Side-chain edits in a minibinder against ribosomal protein uL23

The target is the large ribosomal subunit protein uL23 from Acetivibrio thermocellus.

Target sequence: MRPAEDIIKRPYITEKSNAEIANGKYTFIVDAKATKTEIRQAVEKLFQVKVLKVNTVNYKGKRKRLGVHEGFRPDWKKAIVKIDTEPKPVTYLTEGGKTATTTKKYKTSIEEFGAAQ

Starting binder sequence: SGGGKGKKEKEEEKEEKKEEEFQAKMDKVRKRMGRNTQKYMYLMKEIKRMRREGEGSKRELRRLERRVKEDFWRKWAKNAKELVRINEMYQ

Predicted starting complex, target first:
Amino acid sequence: MRPAEDIIKRPYITEKSNAEIANGKYTFIVDAKATKTEIRQAVEKLFQVKVLKVNTVNYKGKRKRLGVHEGFRPDWKKAIVKIDTEPKPVTYLTEGGKTATTTKKYKTSIEEFGAAQ
Amino acid sequence: SGGGKGKKEKEEEKEEKKEEEFQAKMDKVRKRMGRNTQKYMYLMKEIKRMRREGEGSKRELRRLERRVKEDFWRKWAKNAKELVRINEMYQ
């Protein structure tokens, strides 16, 4: 598997994408050739969150005419990643019949996106 | 007898301390990344305001915006590599 930092390039932060954080959705610019599986694994590794869904959008680069100046945009991919913000505890019976709760230690937010508190 | 800490209990204490160190190192980087992102959002908001109000030339604002973006992306990449390095250290 390719390194996570090569798959997840940078956050995609706009007023719209930032508003989606309230719904547990975080948007990244990712490697144009990255698969949804690679994106899921990279996000979980980097940010220690549980990923529920990955949606991707492909953007084709655009080439401008040379008459004014050479303009060139490479292909890029946007990934919208929904994480689990309310992990469900798993309850076990312990010795002595008392219940115990264990939750996999996943974060419920990606604070690197600068969300307050 | 449950008098002393057994070998198993001491091994669990070592693992807990190692996990605590790992999380502390990760949290330090994550908080720095969050602060960098908040600053980026603020600067981009200010550039948008300057465009709306006609403050500065269009060319200068475009250059400033590019510099703000490139600085943020460079810091993000550096810190993301640091997150990976910490993960590998504690594997």

The structures and binding effects described here, however plausible, are computed predictions rather than measurements.

The first candidate combines Q38S, F72L and W76V, and it ranks far worse than the starting sequence. Before the edits, Gln38 in the binder's first helix rests on target Gly114. In the second helix, Phe72 lies against target Pro11 and Ile13, while Trp76 covers target Arg10, Pro11, Phe47 and Glu112. With all three shortened, the binder cannot be placed reliably. Lost aromatic surface is a likely cause, though the edits cannot be judged separately.

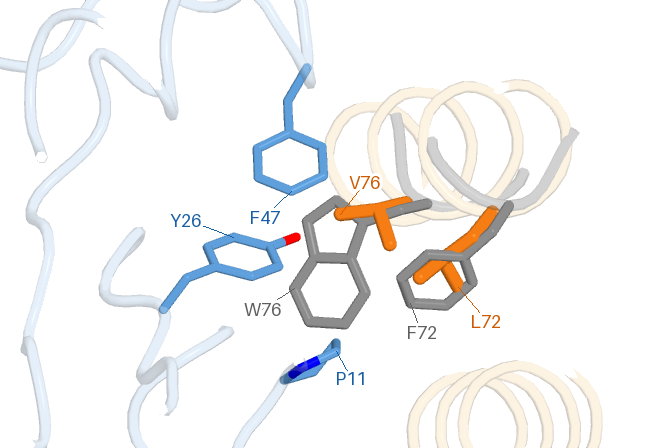
W76V and F72L near target Pro11, Tyr26 and Phe47, with the old binder laid onto the new pose, old side chains gray, new ones orange and target residues blue. Throughout, dashed lines are the polar contacts of just the one model drawn; some don't hold up in repeat predictions, and the text doesn't count them.

The pair R30S and W76F is predicted to be harmless, ranking about level with the start, which remains the parent sequence. Binder Arg30, in the first helix, forms a salt bridge with target Glu112 but sits near the like charge of target Lys107; serine hydrogen-bonds to Glu112 instead. Binder Phe76 stays on target Arg10 and Pro11, exchanging Phe47 and Glu112 for Ile8 and Lys9. A smaller aromatic ring seems able to cover this patch.

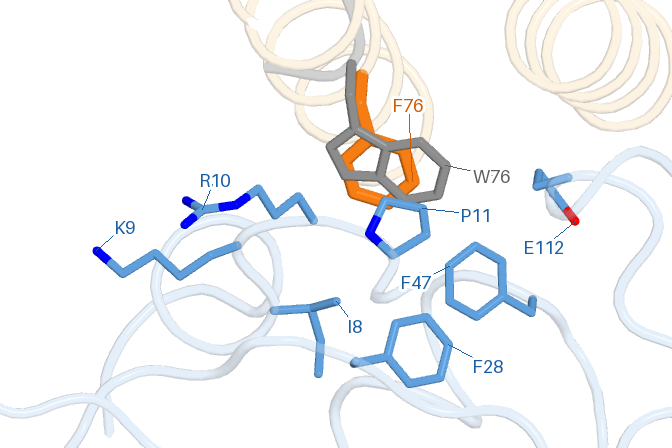
W76F beside target Ile8, Lys9, Arg10, Pro11 and Phe47.

With W73Y, K81N and N87Q, all in the second helix, predicted binding is much weaker. In the parent sequence, Trp73 leans on target Arg10, Lys81 meets target Glu5, and Asn87 only grazes target Lys45 and Gln48. The candidate has no dependable binding geometry, so its contacts cannot tell us which edit matters.

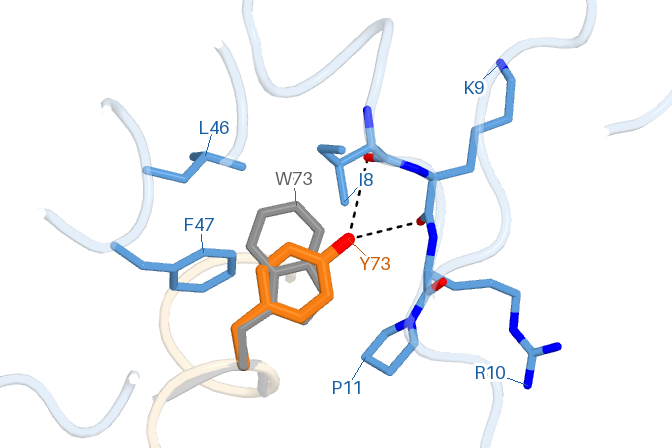
W73Y near target Lys9, Arg10 and Pro11, with the old binder laid onto the new pose.

Next come K69D and L83K, also in the second helix, and the candidate ranks better. Binder Lys69 has no lasting target contact, whereas Asp69 forms a salt bridge with target Arg10. Binder Lys83 keeps the leucine's contact with target Leu46, adding a hydrogen bond to that residue's backbone and a salt bridge with target Glu112. Binder Arg30 moves its own salt bridge from Glu112 to Glu111. Pairing opposite charges probably explains the gain, and both edits enter the parent sequence.

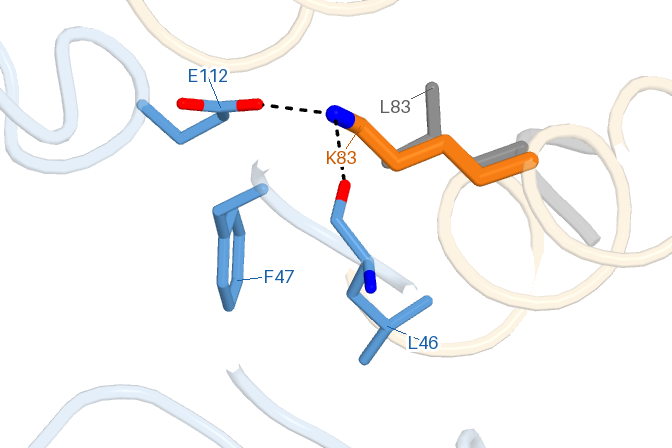
L83K with target Leu46, Phe47 and Glu112.

M26S, in the first helix, is predicted to be harmful. The methionine lies against target Gln48, and serine substitutes a hydrogen bond. Elsewhere, binder Gln23 and Asp27 engage target Lys107, but binder Arg30 loses its salt bridge with target Glu111. The added polar contacts apparently do not repay these losses, perhaps because exposed polar groups already interact well with water.

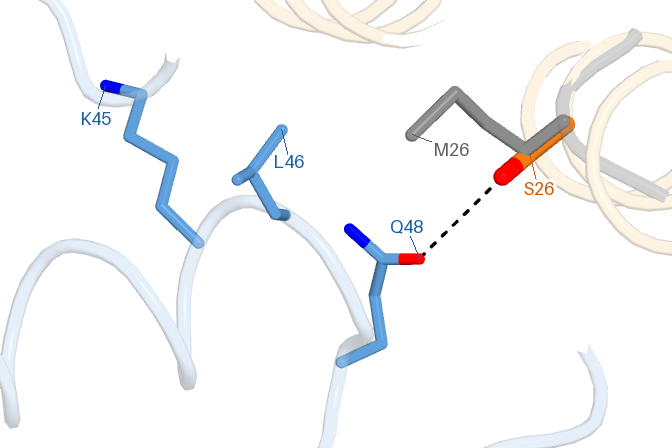
M26S with target Lys45, Leu46 and Gln48.

A candidate carrying R30Q, M33K and T37V ranks far worse than the parent sequence. These first-helix positions normally hold the target's C-terminal stretch: Arg30 pairs with Glu111, Met33 rests on Glu112, and Thr37 hydrogen-bonds to the Glu112 backbone while touching Phe113 and Gly114. Glutamine lacks the charge and valine the hydroxyl that those bonds need. No trustworthy complex emerges, and the blame cannot be divided among the edits.

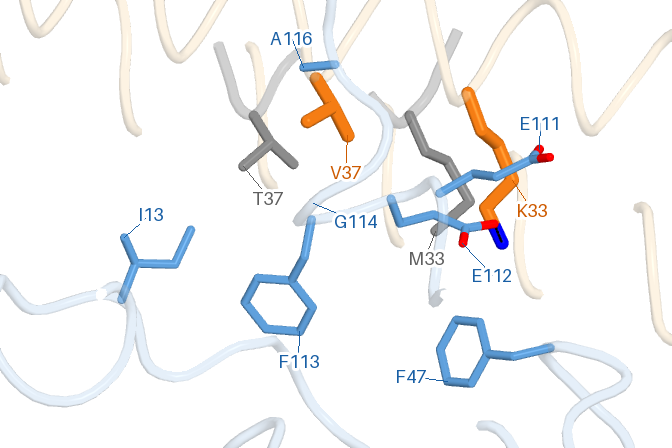
T37V and M33K near target Glu111, Glu112, Phe113 and Gly114.

A80V is predicted to be slightly helpful. Ala80, in the binder's second helix, hardly reaches target Glu5 and Leu46, while valine settles against both, and binder Lys83 gains contact with target Phe47. The extra methyl groups probably fill a small gap. Val80 is carried forward.

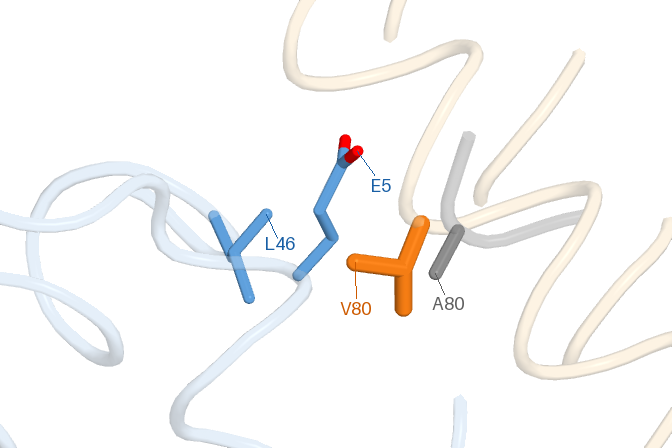
A80V with target Glu5 and Leu46.

Predicted binding becomes much weaker with R30Y and W76E, and the binder's placement is uncertain. Tyrosine cannot reproduce the arginine's salt bridge with target Glu111. Glutamate puts a charge where the tryptophan covers target Pro11 and Phe47, which may be costly even with target Arg10 nearby. Either edit could contribute.

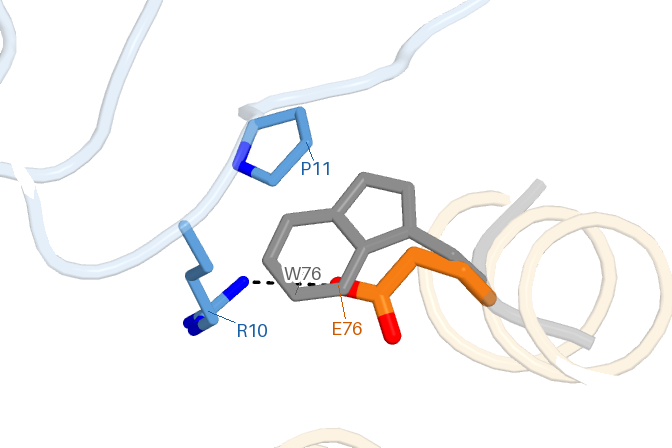
W76E near target Arg10 and Pro11, with the old binder laid onto the new pose.

Together, M41K, W73A and E88R give stronger predicted binding. In the first helix, Lys41 keeps the methionine's contact with target Ile13 and adds hydrogen bonds to target Asn18 and the Phe113 backbone. Lysine suits such a site because it has a nonpolar stem and a polar tip. In the second helix, Ala73 still touches target Arg10, and Arg88 brushes target Pro3 where glutamate had no steady partner. Binder Tyr40 also gains a hydrogen bond to target Arg10, and binder Trp76 reaches target Phe28. The credit belongs to the group, and all three edits join the parent sequence.

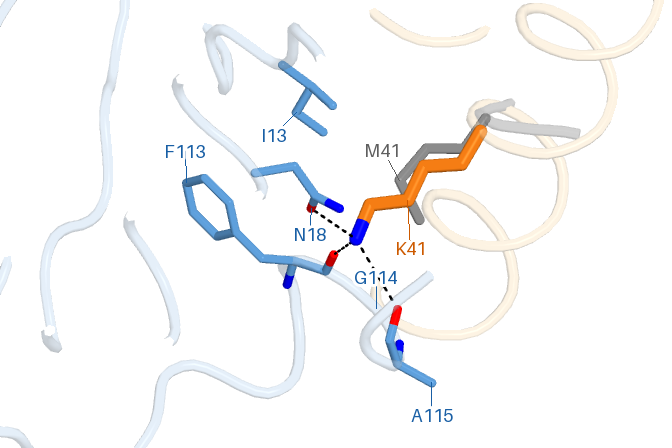
M41K with target Ile13, Asn18 and Phe113.

The set G34A, W76F and N87L leaves the ranking about unchanged and is not kept. Ala34, like the glycine in the first helix, only skims the target. Binder Leu87 stays against target Lys45 but lacks the asparagine's hydrogen bond to its backbone. Binder Phe76 again keeps target Arg10 and Pro11 and picks up Ile8 and Lys9, giving up Phe28 and Phe47. This supports the idea that phenylalanine is tolerated here.

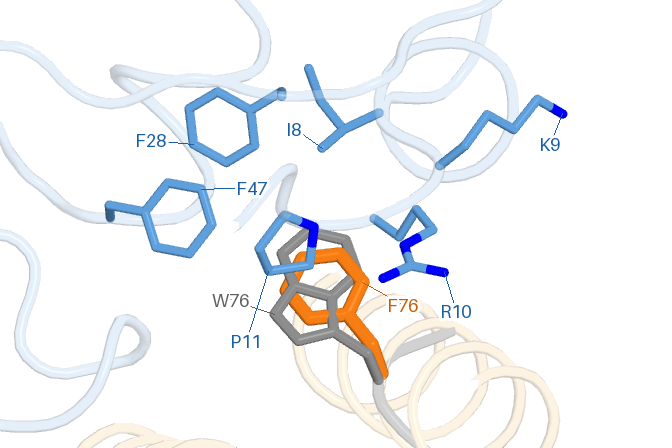
W76F among target Ile8, Lys9, Arg10, Pro11, Phe28 and Phe47.

T37H with K83H is predicted to be very harmful. Binder His37 reaches target Ile13 but loses the threonine's hydrogen bond to the target Glu112 backbone. Binder His83 retains the contacts with target Leu46 but loses the salt bridge to Glu112, as might be expected of a shorter, mostly neutral side chain. Both edits loosen the hold on the same target residue, which may explain the size of the drop.

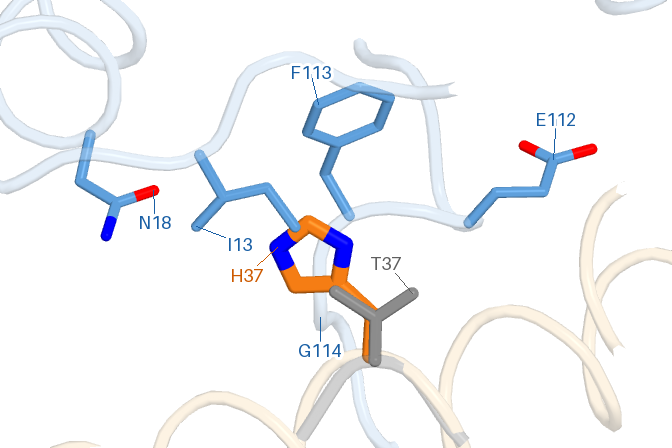
T37H with target Ile13, Glu112, Phe113 and Gly114.

W76V on its own ranks far worse than the parent sequence. The tryptophan spans target Arg10, Pro11, Phe28 and Phe47, and with valine the binder finds no convincing position. Here a single edit accounts for the result. A small branched side chain, although hydrophobic, presumably cannot replace a broad aromatic face.

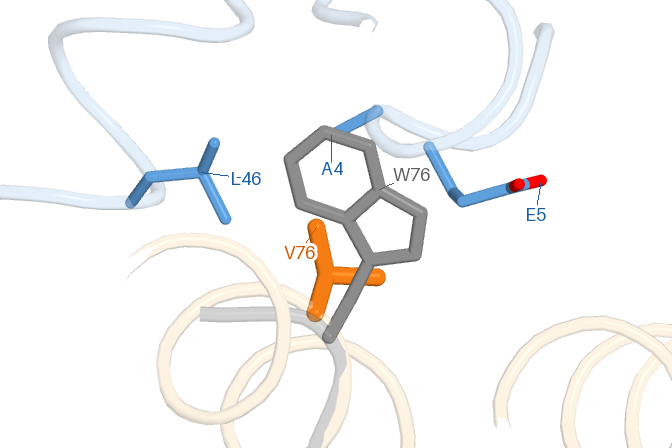
W76V near target Ala4, Glu5 and Leu46, with the old binder laid onto the new pose.

For Q23L, K41L and W76L, predicted binding is much weaker, and the modelled complex is unreliable. Leucine cannot make the hydrogen bond from Gln23, in the binder's first helix, to target Gln48, nor those from binder Lys41 to target Asn18 and Phe113. The result also fits a need for a ring at binder position 76, although it does not isolate that effect.

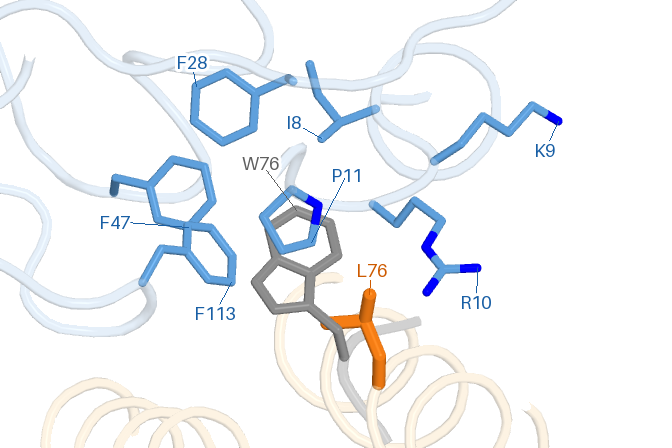
W76L near target Arg10, Pro11, Phe28 and Phe47.

Q38E is predicted to be harmless but brings no clear gain, so the parent sequence stays. Both glutamine and glutamate hydrogen-bond to the backbone of target Ala115, while the packing shifts from Ala115 to Gly114. Keeping that backbone bond may be why the added charge matters little.

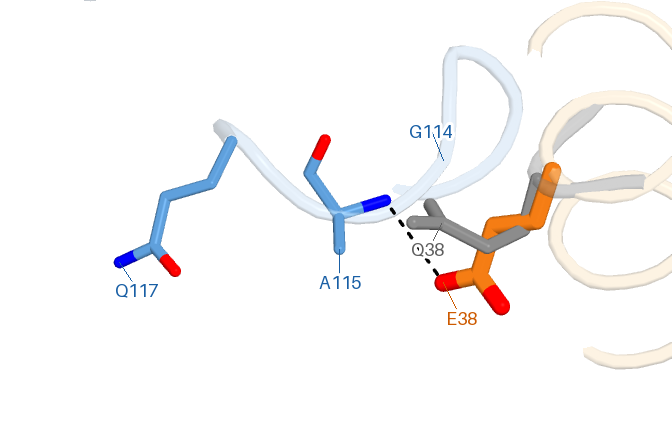
Q38E with target Gly114, Ala115 and Gln117.

The M33R candidate ranks far worse. Arginine keeps the methionine's contact with target Glu112 and even adds a salt bridge to it. However, binder Arg30 loses its contact with Glu112, binder Gln23 its hydrogen bond to target Gln48, and binder Lys48 its salt bridge with target Glu15. Another positive charge near binder Arg30 and Lys83 may unsettle the interface, though the contacts do not fully explain so large a drop.

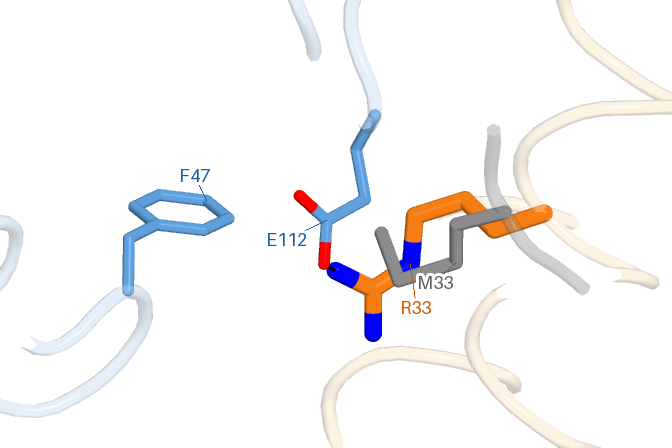
M33R with target Phe47 and Glu112.

The best design overall carries K69D, L83K, A80V, M41K, W73A and E88R, and it ranks far better than the start, with a confidently predicted interface.

Final binder sequence: SGGGKGKKEKEEEKEEKKEEEFQAKMDKVRKRMGRNTQKYKYLMKEIKRMRREGEGSKRELRRLERRVDEDFARKWAKNVKEKVRINRMYQ

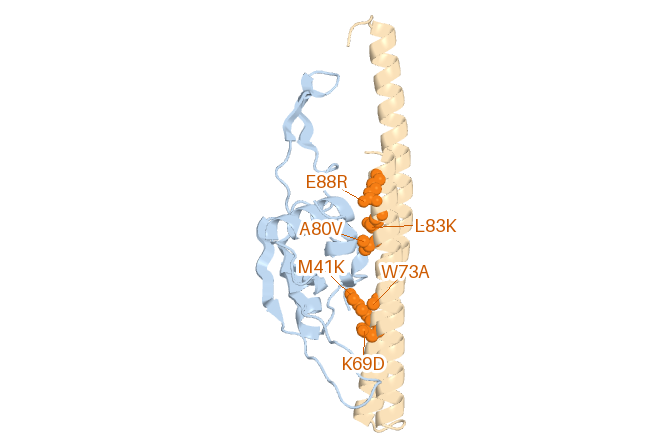
The final complex, with the target pale blue, the binder pale orange and side chains that differ from the start as orange spheres.

Against this target, the predictions favor an aromatic side chain at binder position 76, either tryptophan or phenylalanine, over target Arg10 and Pro11. Along the same helix they favor Asp69 opposite target Arg10 together with Lys83 linking target Leu46 and Glu112, and slightly prefer valine at position 80. Position 73 need not be large. On the first helix, the favored arrangement has Met26 against target Gln48, Met33 and Thr37 at target Glu112, and Lys41 reaching across target Ile13 to Asn18, although positions 37 and 41 are only tested alongside other edits.

The predictions disfavor valine at binder position 76, and probably other nonaromatic residues there, as well as serine at 26, arginine at 33 and the pair of histidines at 37 and 83. They tend to favor a new salt bridge or hydrogen bond when the packing already in place is preserved.